Q: The target is an archaeal DUF2073 domain-containing protein: MKIEIISEKVTRRLSSSDKVRMIIERVKGKSILVLEERLRPEEQAELIKETMLEIDFRDFNGIEVVTLNGEKKGGKITVVAPSDIVEVTREGDMISLMYVAGCIK

The starting binder is an antibody Fv: VH: QVQLQESGPGLVKPSQTLSLSCTVSGGSVSDSDYFWSWIRQYPGKGLEWIGYIRDRRKIKYNPSLKSRITISQHTSENQFSLKLNSVTVADTAVYYCARLNSEEGKGLDFGIWGQGTMVTVSS VL: QSVLTQPPSASGSPGQSVTISCTGTSSDGREIVLVSWYQHHPGKAPKLIISEASKRPSGVPDRFSGSKSGNTASLTVSGLQAEDEAEYYCSSIEFKGGAVFGGGTKLTVL

In silico complex, binder last:
């Protein structure tokens, strides 16, 4: 499993649809993505729809998405992970990732 | 005009398997625009999503029930089914089948519901 | 895991307006974006009355309206009629791909 940090410089060159596709492809490939942005509401809705269309009972069971909103200098961070491998939680200004192996976390 | 109808036993004993079917009329259970879903309502409480199936590979279950659920598609009967293993009194509820819309350009919502079937788990 | 919080009850007199709220809390740190509302008369099938936070499906009276601001969705029933007495549920779809329902609101017409 990889952790991939993708700068806003890369993602701002993508259309919303290409961004959603990139996210899904990488997370299906068992990457944890860290994006230097907050997804727009329409991108969030599209990501949910496309995730449901890609669900495969044995291979891909959805995603975890958590956003940390930087207040002072806008370190907006979105973490996306495969939900059957990693649980992602937010506690205030901290994002925690917990390893989940199959049905065992 | 698509319609859904639940069928199955109204009484099930503890530790047995609850088996329900949903018959689709006026449409096809194989239509890839939809997720075929099960939802239940506890006596005096709210709704709980159980799971859905679009086809044999695109199946999703509620994590709290996942180990006990099987949802299956029966294309020749134009039906989909729910099996819930090892039931207890806590599984007493009205069970609904519902069609979750996933058509392009439309919302993700349960546009068509069955009338529901009451299932009581009692000795 | 997402939780959708609704008031357990609401009431109004015939001809008045009632607003029912649905507030999301989510461990994924996002606003709710895919909200729908269902009307449920006991003994009958639930009925979709609001799609995509504010859209009325065909056949739903225009006295039903929906809106969303931030992490709160609202259902407004105007021109209240006796048949509007029912349970009302909001719903959302999570990033995990599962559906979540609010606890429901029993609307009483006085």
């Amino acid at each position: 499993m990889k952790i991939e940090i993708i700068s806003e410089k890369v993602t701002r060159r993508l259309s919303s649809s290409d961004k959603v596709r990139m996210i899904i492809e990488r997370v299906k490939g068992k990457s944890i993505l860290v994006l230097e942005e907050r997804l727009r509401p329409e991108e969030q809705a599209e990501l949910i729809k496309e995730t449901m269309l890609e669900i495969d009972f044995r291979d891909f069971n959805g995603i975890e998405v958590v956003t940390l909103n930087g207040e002072k200098k806008g370190g907006k961070i979105t973490v996306v992970a495969p939900s059957d491998i990693v649980e992602v939680t937010r506690e205030g200004d901290m994002i925690s990732l917990m390893y989940v192996a199959g049905c065992i976390k | 005009q698509v319609q859904l109808q639940e069928s199955g036993p109204g009484l099930v004993k503890p530790s047995q398997t609850l088996s329900l079917s949903c018959t689709v009329s006026g449409g096809s259970v194989s239509d890839s625009d939809y997720f075929w879903s099960w939802i239940r309502q506890y006596p005096g409480k709210g709704l709980e999503w159980i799971g859905y199936i679009r086809d044999r590979r695109k199946i999703k279950y509620n994590p709290s029930l996942k180990s006990r659920i099987t949802i299956s598609q029966h294309t020749s009967e134009n039906q989909f089914s729910l099996k819930l293993n090892s039931v207890t009194v806590a599984d007493t509820a009205v069970y609904y089948c519902a069609r979750l819309n996933s058509e392009e350009g439309k919302g993700l919502d349960f546009g068509i519901w069955g009338q529901g079937t009451m299932v009581t788990v009692s000795s | 895991q997402s939780v959708l919080t609704q008031p357990p009850s609401a009431s109004g007199s015939p001809g008045q307006s009632v607003t029912i709220s649905c507030t999301g809390t989510s461990s994924d740190g996002r606003e709710i974006v895919l909200v729908s509302w269902y009307q449920h008369h006991p003994g009958k099938a639930p009925k979709l009355i609001i799609s995509e936070a504010s859209k009325r499906p065909s056949g739903v009276p225009d006295r039903f309206s929906g809106s969303k601001s931030g992490n709160t969705a609202s259902l407004t029933v105007s021109g209240l009629q006796a048949e509007d007495e029912a349970e009302y549920y909001c719903s959302s779809i999570e990033f995990k791909g599962g559906a979540v329902f609010g606890g429901g609101t029993k609307l009483t017409v006085l």

How does it sit?

A: The structures and binding effects described here all come from computation, not measurement. Numbering runs sequentially along each chain. Light V33, L34, I93 and F95 and heavy F35, Y52 and L108 cover a target helix bearing A45, I48 and M52. Heavy CDR-H2 lies along the target loop around F57, and light K96 forms a salt bridge with target E64.

Q: What does heavy E104D/light G29N do?

A: Heavy E104 has no steady contact, and light G29 only grazes target R90. The variant ranks better and becomes the current lead. Light N29 rests against R90, and heavy R54 now meets target L53, hydrogen-bonding to its backbone. Heavy D104 makes no lasting contact, so the asparagine is the likelier contributor, though neither edit is tested alone.

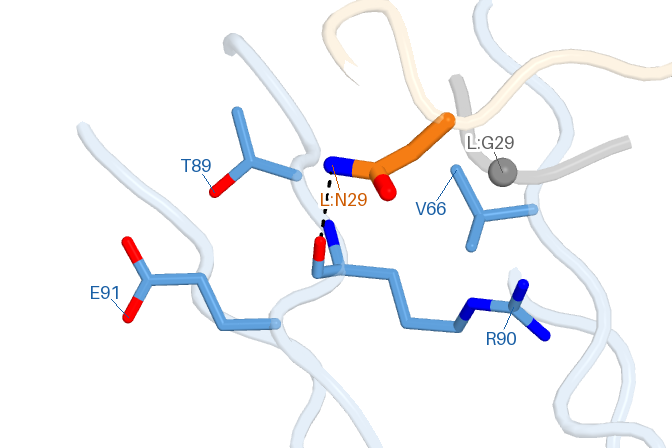
Light G29N near target V66, T89, R90 and E91, with the old binder laid onto the new pose, the old side chain gray, the new one orange and target residues blue. The close-ups each come from a single predicted structure, whose polar contacts are dashed; the text counts only contacts that most of the models share.

Q: And heavy G107P/light F95M?

A: Heavy G107 brushes target K49, while light F95 nestles among target Q44, L47, I48, I63 and V65. Computed binding goes down. Light M95 misses L47 and I63, the proline finds no steady partner, and heavy R54 leaves target L53. Flexible methionine may fill this largely hydrophobic pocket less well than a ring.

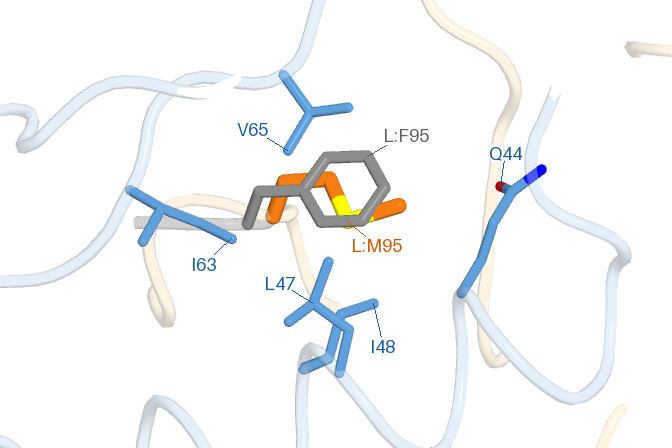
Light F95M with target Q44, L47, I48, I63 and V65.

Q: What about light N29E/G97M?

A: Light N29 leans on target R90, and light G97 skims target M52 and I55. The variant ranks about the same, so the current lead stays. Light E29 forms a salt bridge with R90 and a backbone hydrogen bond to target R38, while light M97 holds nothing steadily. Losses elsewhere, including light R30's salt bridge with target E64, may cancel the gains.

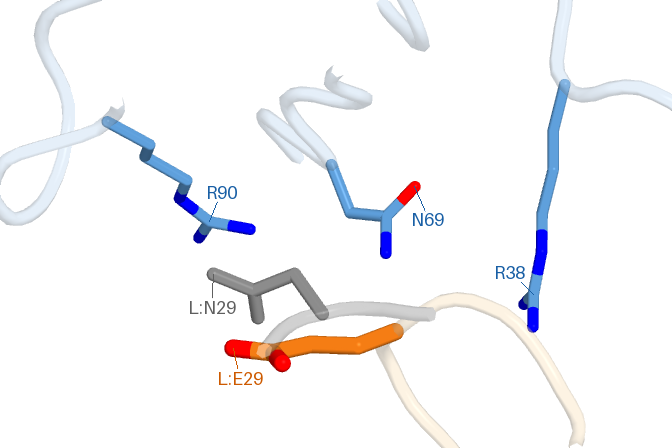
Light N29E with target R38, N69 and R90, the old binder laid onto the new pose.

Q: How does heavy K58D/light I93T fare?

A: Heavy K58 lies just within reach of target L53 and I55, and light I93 packs against target I48. Predicted affinity falls sharply. Heavy D58 meets I55 and light T93 meets target M52, but heavy R57 loses its backbone hydrogen bond with target F57. Aspartate may be unwelcome near a loop carrying target D56 and D59, and threonine offers less hydrophobic surface; either could be responsible.

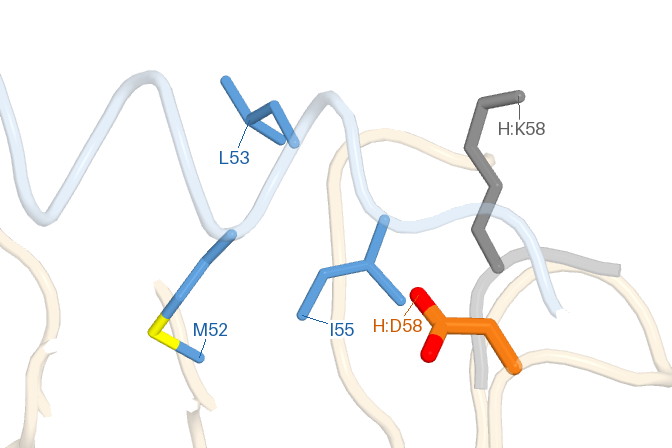
Heavy K58D with target M52, L53 and I55.

Q: What happens with heavy Y52L/Y61Q?

A: Heavy Y52 sits against target M52, and heavy Y61 against target F57. The modelled interface deteriorates. Leucine still reaches M52, but glutamine lets go of F57, and heavy R54 stops packing against target L53. Broad aromatic rings probably cover these nonpolar residues better.

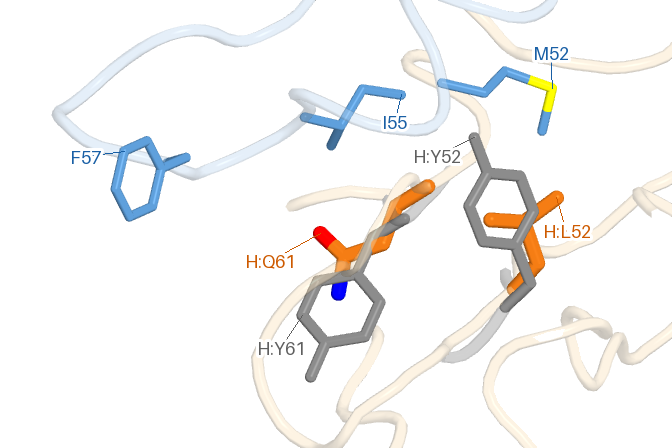
Heavy Y52L/Y61Q with target M52, I55 and F57.

Q: And heavy R54P/L108D?

A: Heavy R54 touches target L53 and hydrogen-bonds to its backbone; heavy L108 lies across target K49 and M52. This variant is less likely to bind, by the model. Proline makes no steady contact, although heavy K58 takes over the bond to L53. Aspartate keeps only K49, so leaving M52 less covered is a plausible cost.

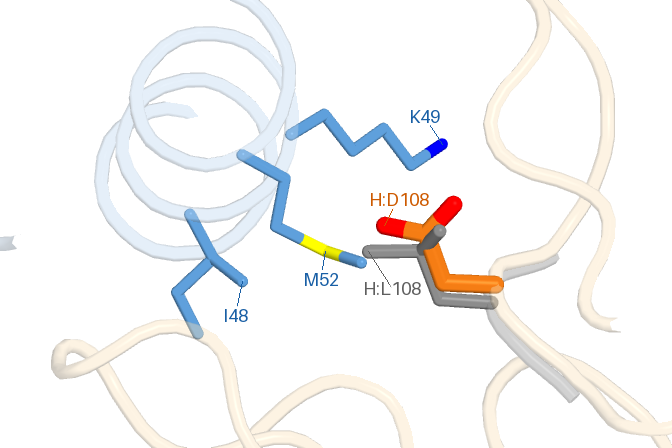
Heavy L108D with target I48, K49 and M52.

Q: What comes of heavy L100I/light K96Y?

A: Heavy L100 hardly reaches target M52. Light K96 has a backbone hydrogen bond with target I63 and the salt bridge with target E64. The pair ranks worse. Isoleucine is as peripheral as leucine, and tyrosine keeps the backbone bond but loses the bridge. Light D28 also ends up near E64, so repulsion may have replaced attraction there.

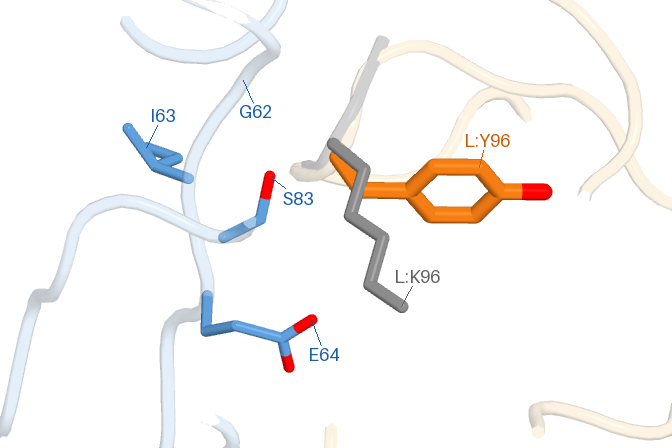
Light K96Y with target G62, I63, E64 and S83.

Q: How about heavy I59F/light E31D?

A: In the current lead, heavy I59 only brushes target I55 and F57, and light E31 hydrogen-bonds to target Q44. Predicted affinity rises, and both edits are carried forward. Heavy F59 packs against F57, which heavy Y61 releases. Light D31 forms a salt bridge with target R38, lies against target P41 and Q44, and bonds to Q44 through both backbone and side chain. The added ring and the shorter acid may each fit more snugly, but their shares cannot be separated.

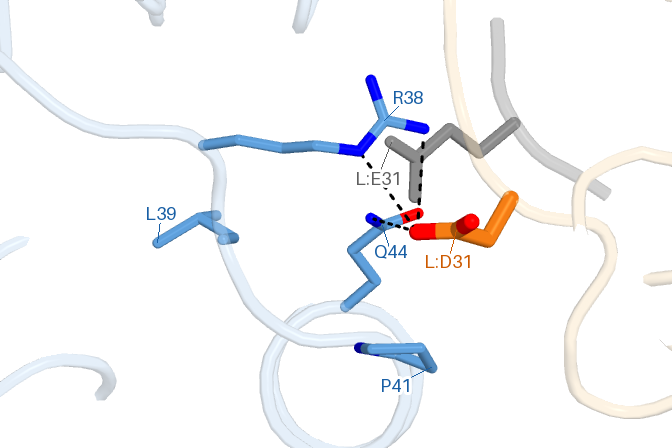
Light E31D with target R38, L39, P41 and Q44, the old binder laid onto the new pose.

Q: What does light S27D/F95R do?

A: The backbone of light S27 hydrogen-bonds to target R90, and light F95 fills its pocket. Computed binding goes down steeply. Light D27 scarcely reaches R90, and light D28 loses a backbone bond with target T67. Light R95 bonds to target Q44 and touches I48 and V65, but abandons L47 and I63. A charge is probably costly in such nonpolar surroundings.

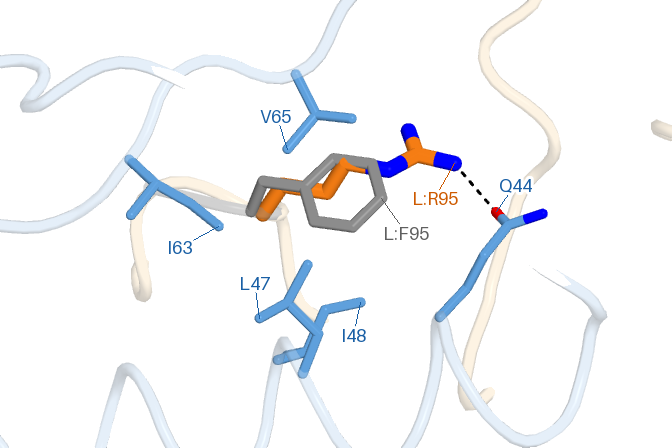
Light F95R with target Q44, L47, I48, I63 and V65.

Q: And light D31I/F95E?

A: Light D31 engages target R38, P41 and Q44, and light F95 occupies the neighboring pocket. The variant ranks far worse. Isoleucine holds none of the aspartate's partners, and light S27, D28 and N29 lose backbone bonds to the target. Light E95 gains a backbone bond with target I63 but packs only against I48 and V65. Each edit seems to offer chemistry opposite to what its site favors.

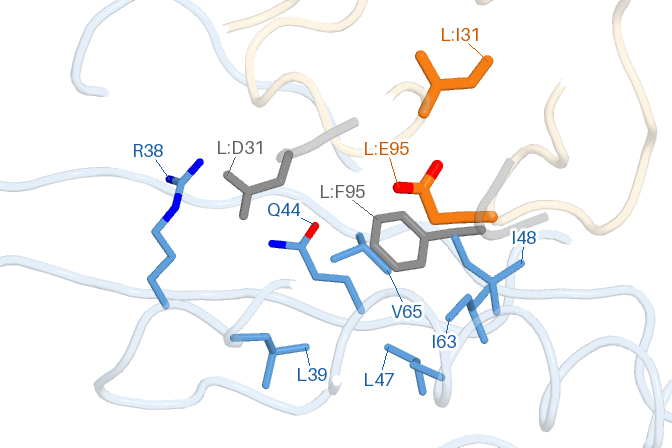
Light D31I/F95E with target R38, L39, Q44, L47, I48, I63 and V65.

Q: What about light L34F/K96F?

A: Light L34 rests on target A45, I48 and K49, while light K96 holds target I63 and E64. By the model, binding becomes less likely. Light F34 covers the same residues as leucine, but light F96 loses both the backbone bond and the salt bridge. Together with the tyrosine variant, this suggests that a positive charge matters here.

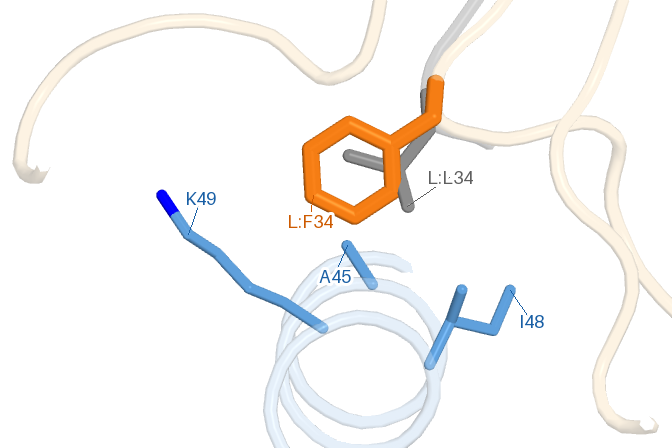
Light L34F with target A45, I48 and K49.

Q: How does heavy K106R/light F95L turn out?

A: Heavy K106 hydrogen-bonds through its backbone to target K49, and light F95 spans the pocket from target Q44 to V65. The modelled interface deteriorates badly. Arginine keeps the K49 bond, and leucine keeps the pocket contacts except Q44. Light K96 loses its backbone bond with target I63, and light D31 slips off target P41. These changes hardly explain so large a drop, though they hint that the ring's shape matters beyond its hydrophobicity.

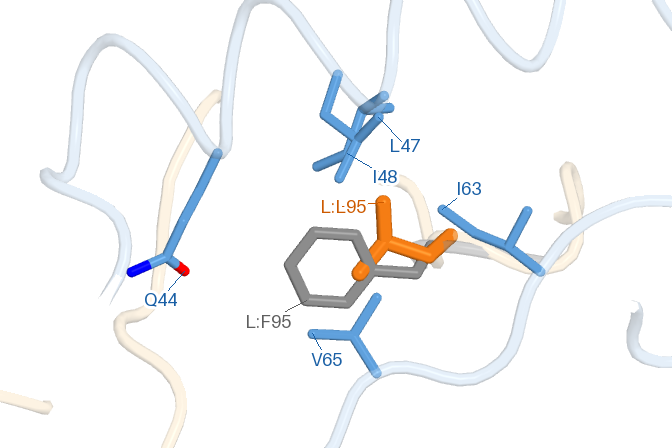
Light F95L with target Q44, L47, I48, I63 and V65.

Q: What does light I93F do alone?

A: Light I93 lies against target I48. Computed binding goes up, making this the current lead. Light F93 packs against target M52 instead. Threonine also reached M52, in a variant that ranked far worse, so the benefit may come from laying a broad ring against methionine, a commonly favorable pairing.

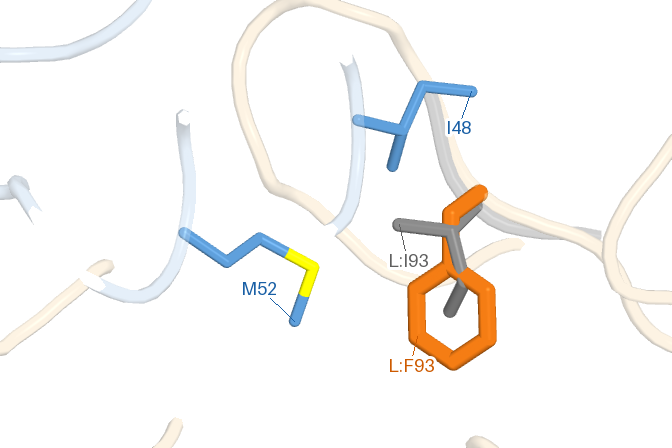
Light I93F with target I48 and M52.

Q: And heavy R57N/L108Y?

A: Heavy R57 packs against target D56 and R58, forms salt bridges with D56 and D59, and bonds backbone to backbone with F57. Heavy L108 covers target K49 and M52. Predicted affinity is essentially unchanged, and neither edit is kept. Asparagine retains only the backbone bond, while tyrosine preserves leucine's contacts. The salt bridges may be worth little, unless tyrosine offsets their loss.

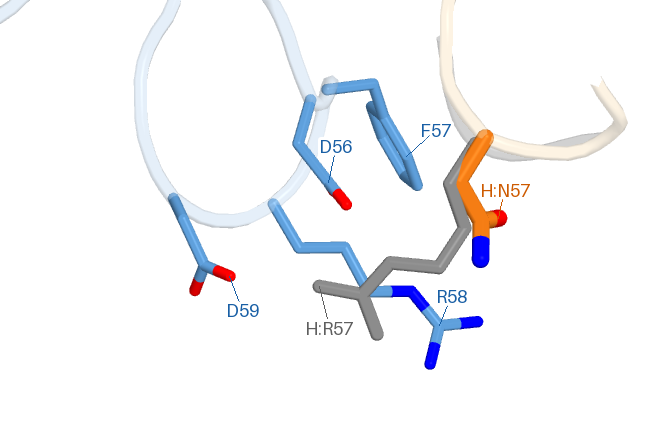
Heavy R57N with target D56, F57, R58 and D59.

Q: What happens with light D31V?

A: Light D31 has its salt bridge with target R38 and its contacts with P41 and Q44. The variant ranks worse. Valine has no steady partner, and light S26 and S27 lose their backbone bonds to target R90. This edit isolates the aspartate, which appears to help hold CDR-L1 in place.

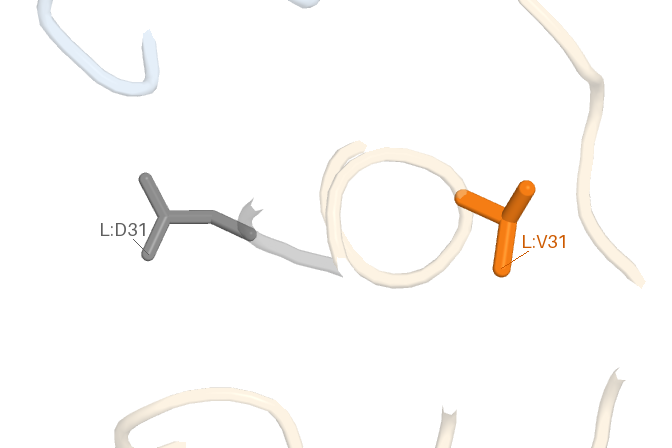
Light D31V, the old binder laid onto the new pose, with no target residue close enough to be drawn.

Q: Which design is best overall?

A: The one carrying heavy I59F/E104D and light G29N/E31D/I93F. It ranks far better than the start, and its interface is predicted with confidence.

Its sequence is: VH: QVQLQESGPGLVKPSQTLSLSCTVSGGSVSDSDYFWSWIRQYPGKGLEWIGYIRDRRKFKYNPSLKSRITISQHTSENQFSLKLNSVTVADTAVYYCARLNSEDGKGLDFGIWGQGTMVTVSS VL: QSVLTQPPSASGSPGQSVTISCTGTSSDNRDIVLVSWYQHHPGKAPKLIISEASKRPSGVPDRFSGSKSGNTASLTVSGLQAEDEAEYYCSSFEFKGGAVFGGGTKLTVL

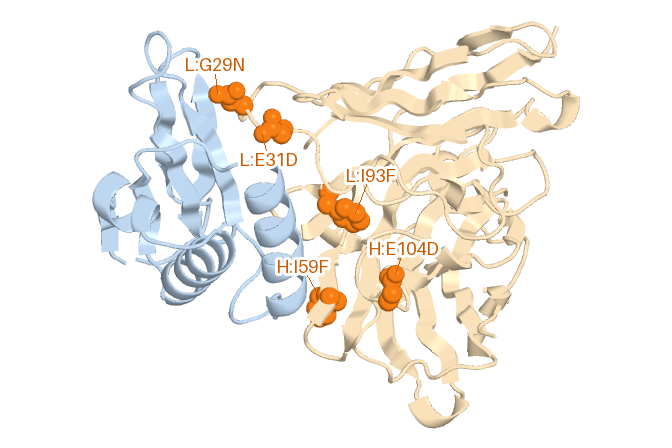
The final complex, with the target pale blue, the binder pale orange and side chains that differ from the start as orange spheres.

Q: What does this target want from a binder?

A: The predictions favor a hydrophobic center with polar anchors around it. Light F95 suits the pocket of target L47, I48, I63 and V65; every variant replacing it ranks worse, though each includes another edit. Target M52 favors nonpolar cover from light F93 and heavy F35, Y52 and L108, with tyrosine apparently tolerated at heavy 108. A ring at heavy 59 suits target F57.

At the edges, they favor aspartate at light 31 for target R38 and Q44, a polar residue at light 29 near target R90, and lysine at light 96 for target E64. Backbone hydrogen bonds from CDR-L1 and CDR-H2 complete the interface.

The predictions argue against charged or aliphatic replacements at light 95, hydrophobic residues at light 31, aromatics at light 96 and, more tentatively, acids at heavy 58 or 108. A new salt bridge does not guarantee better computed binding.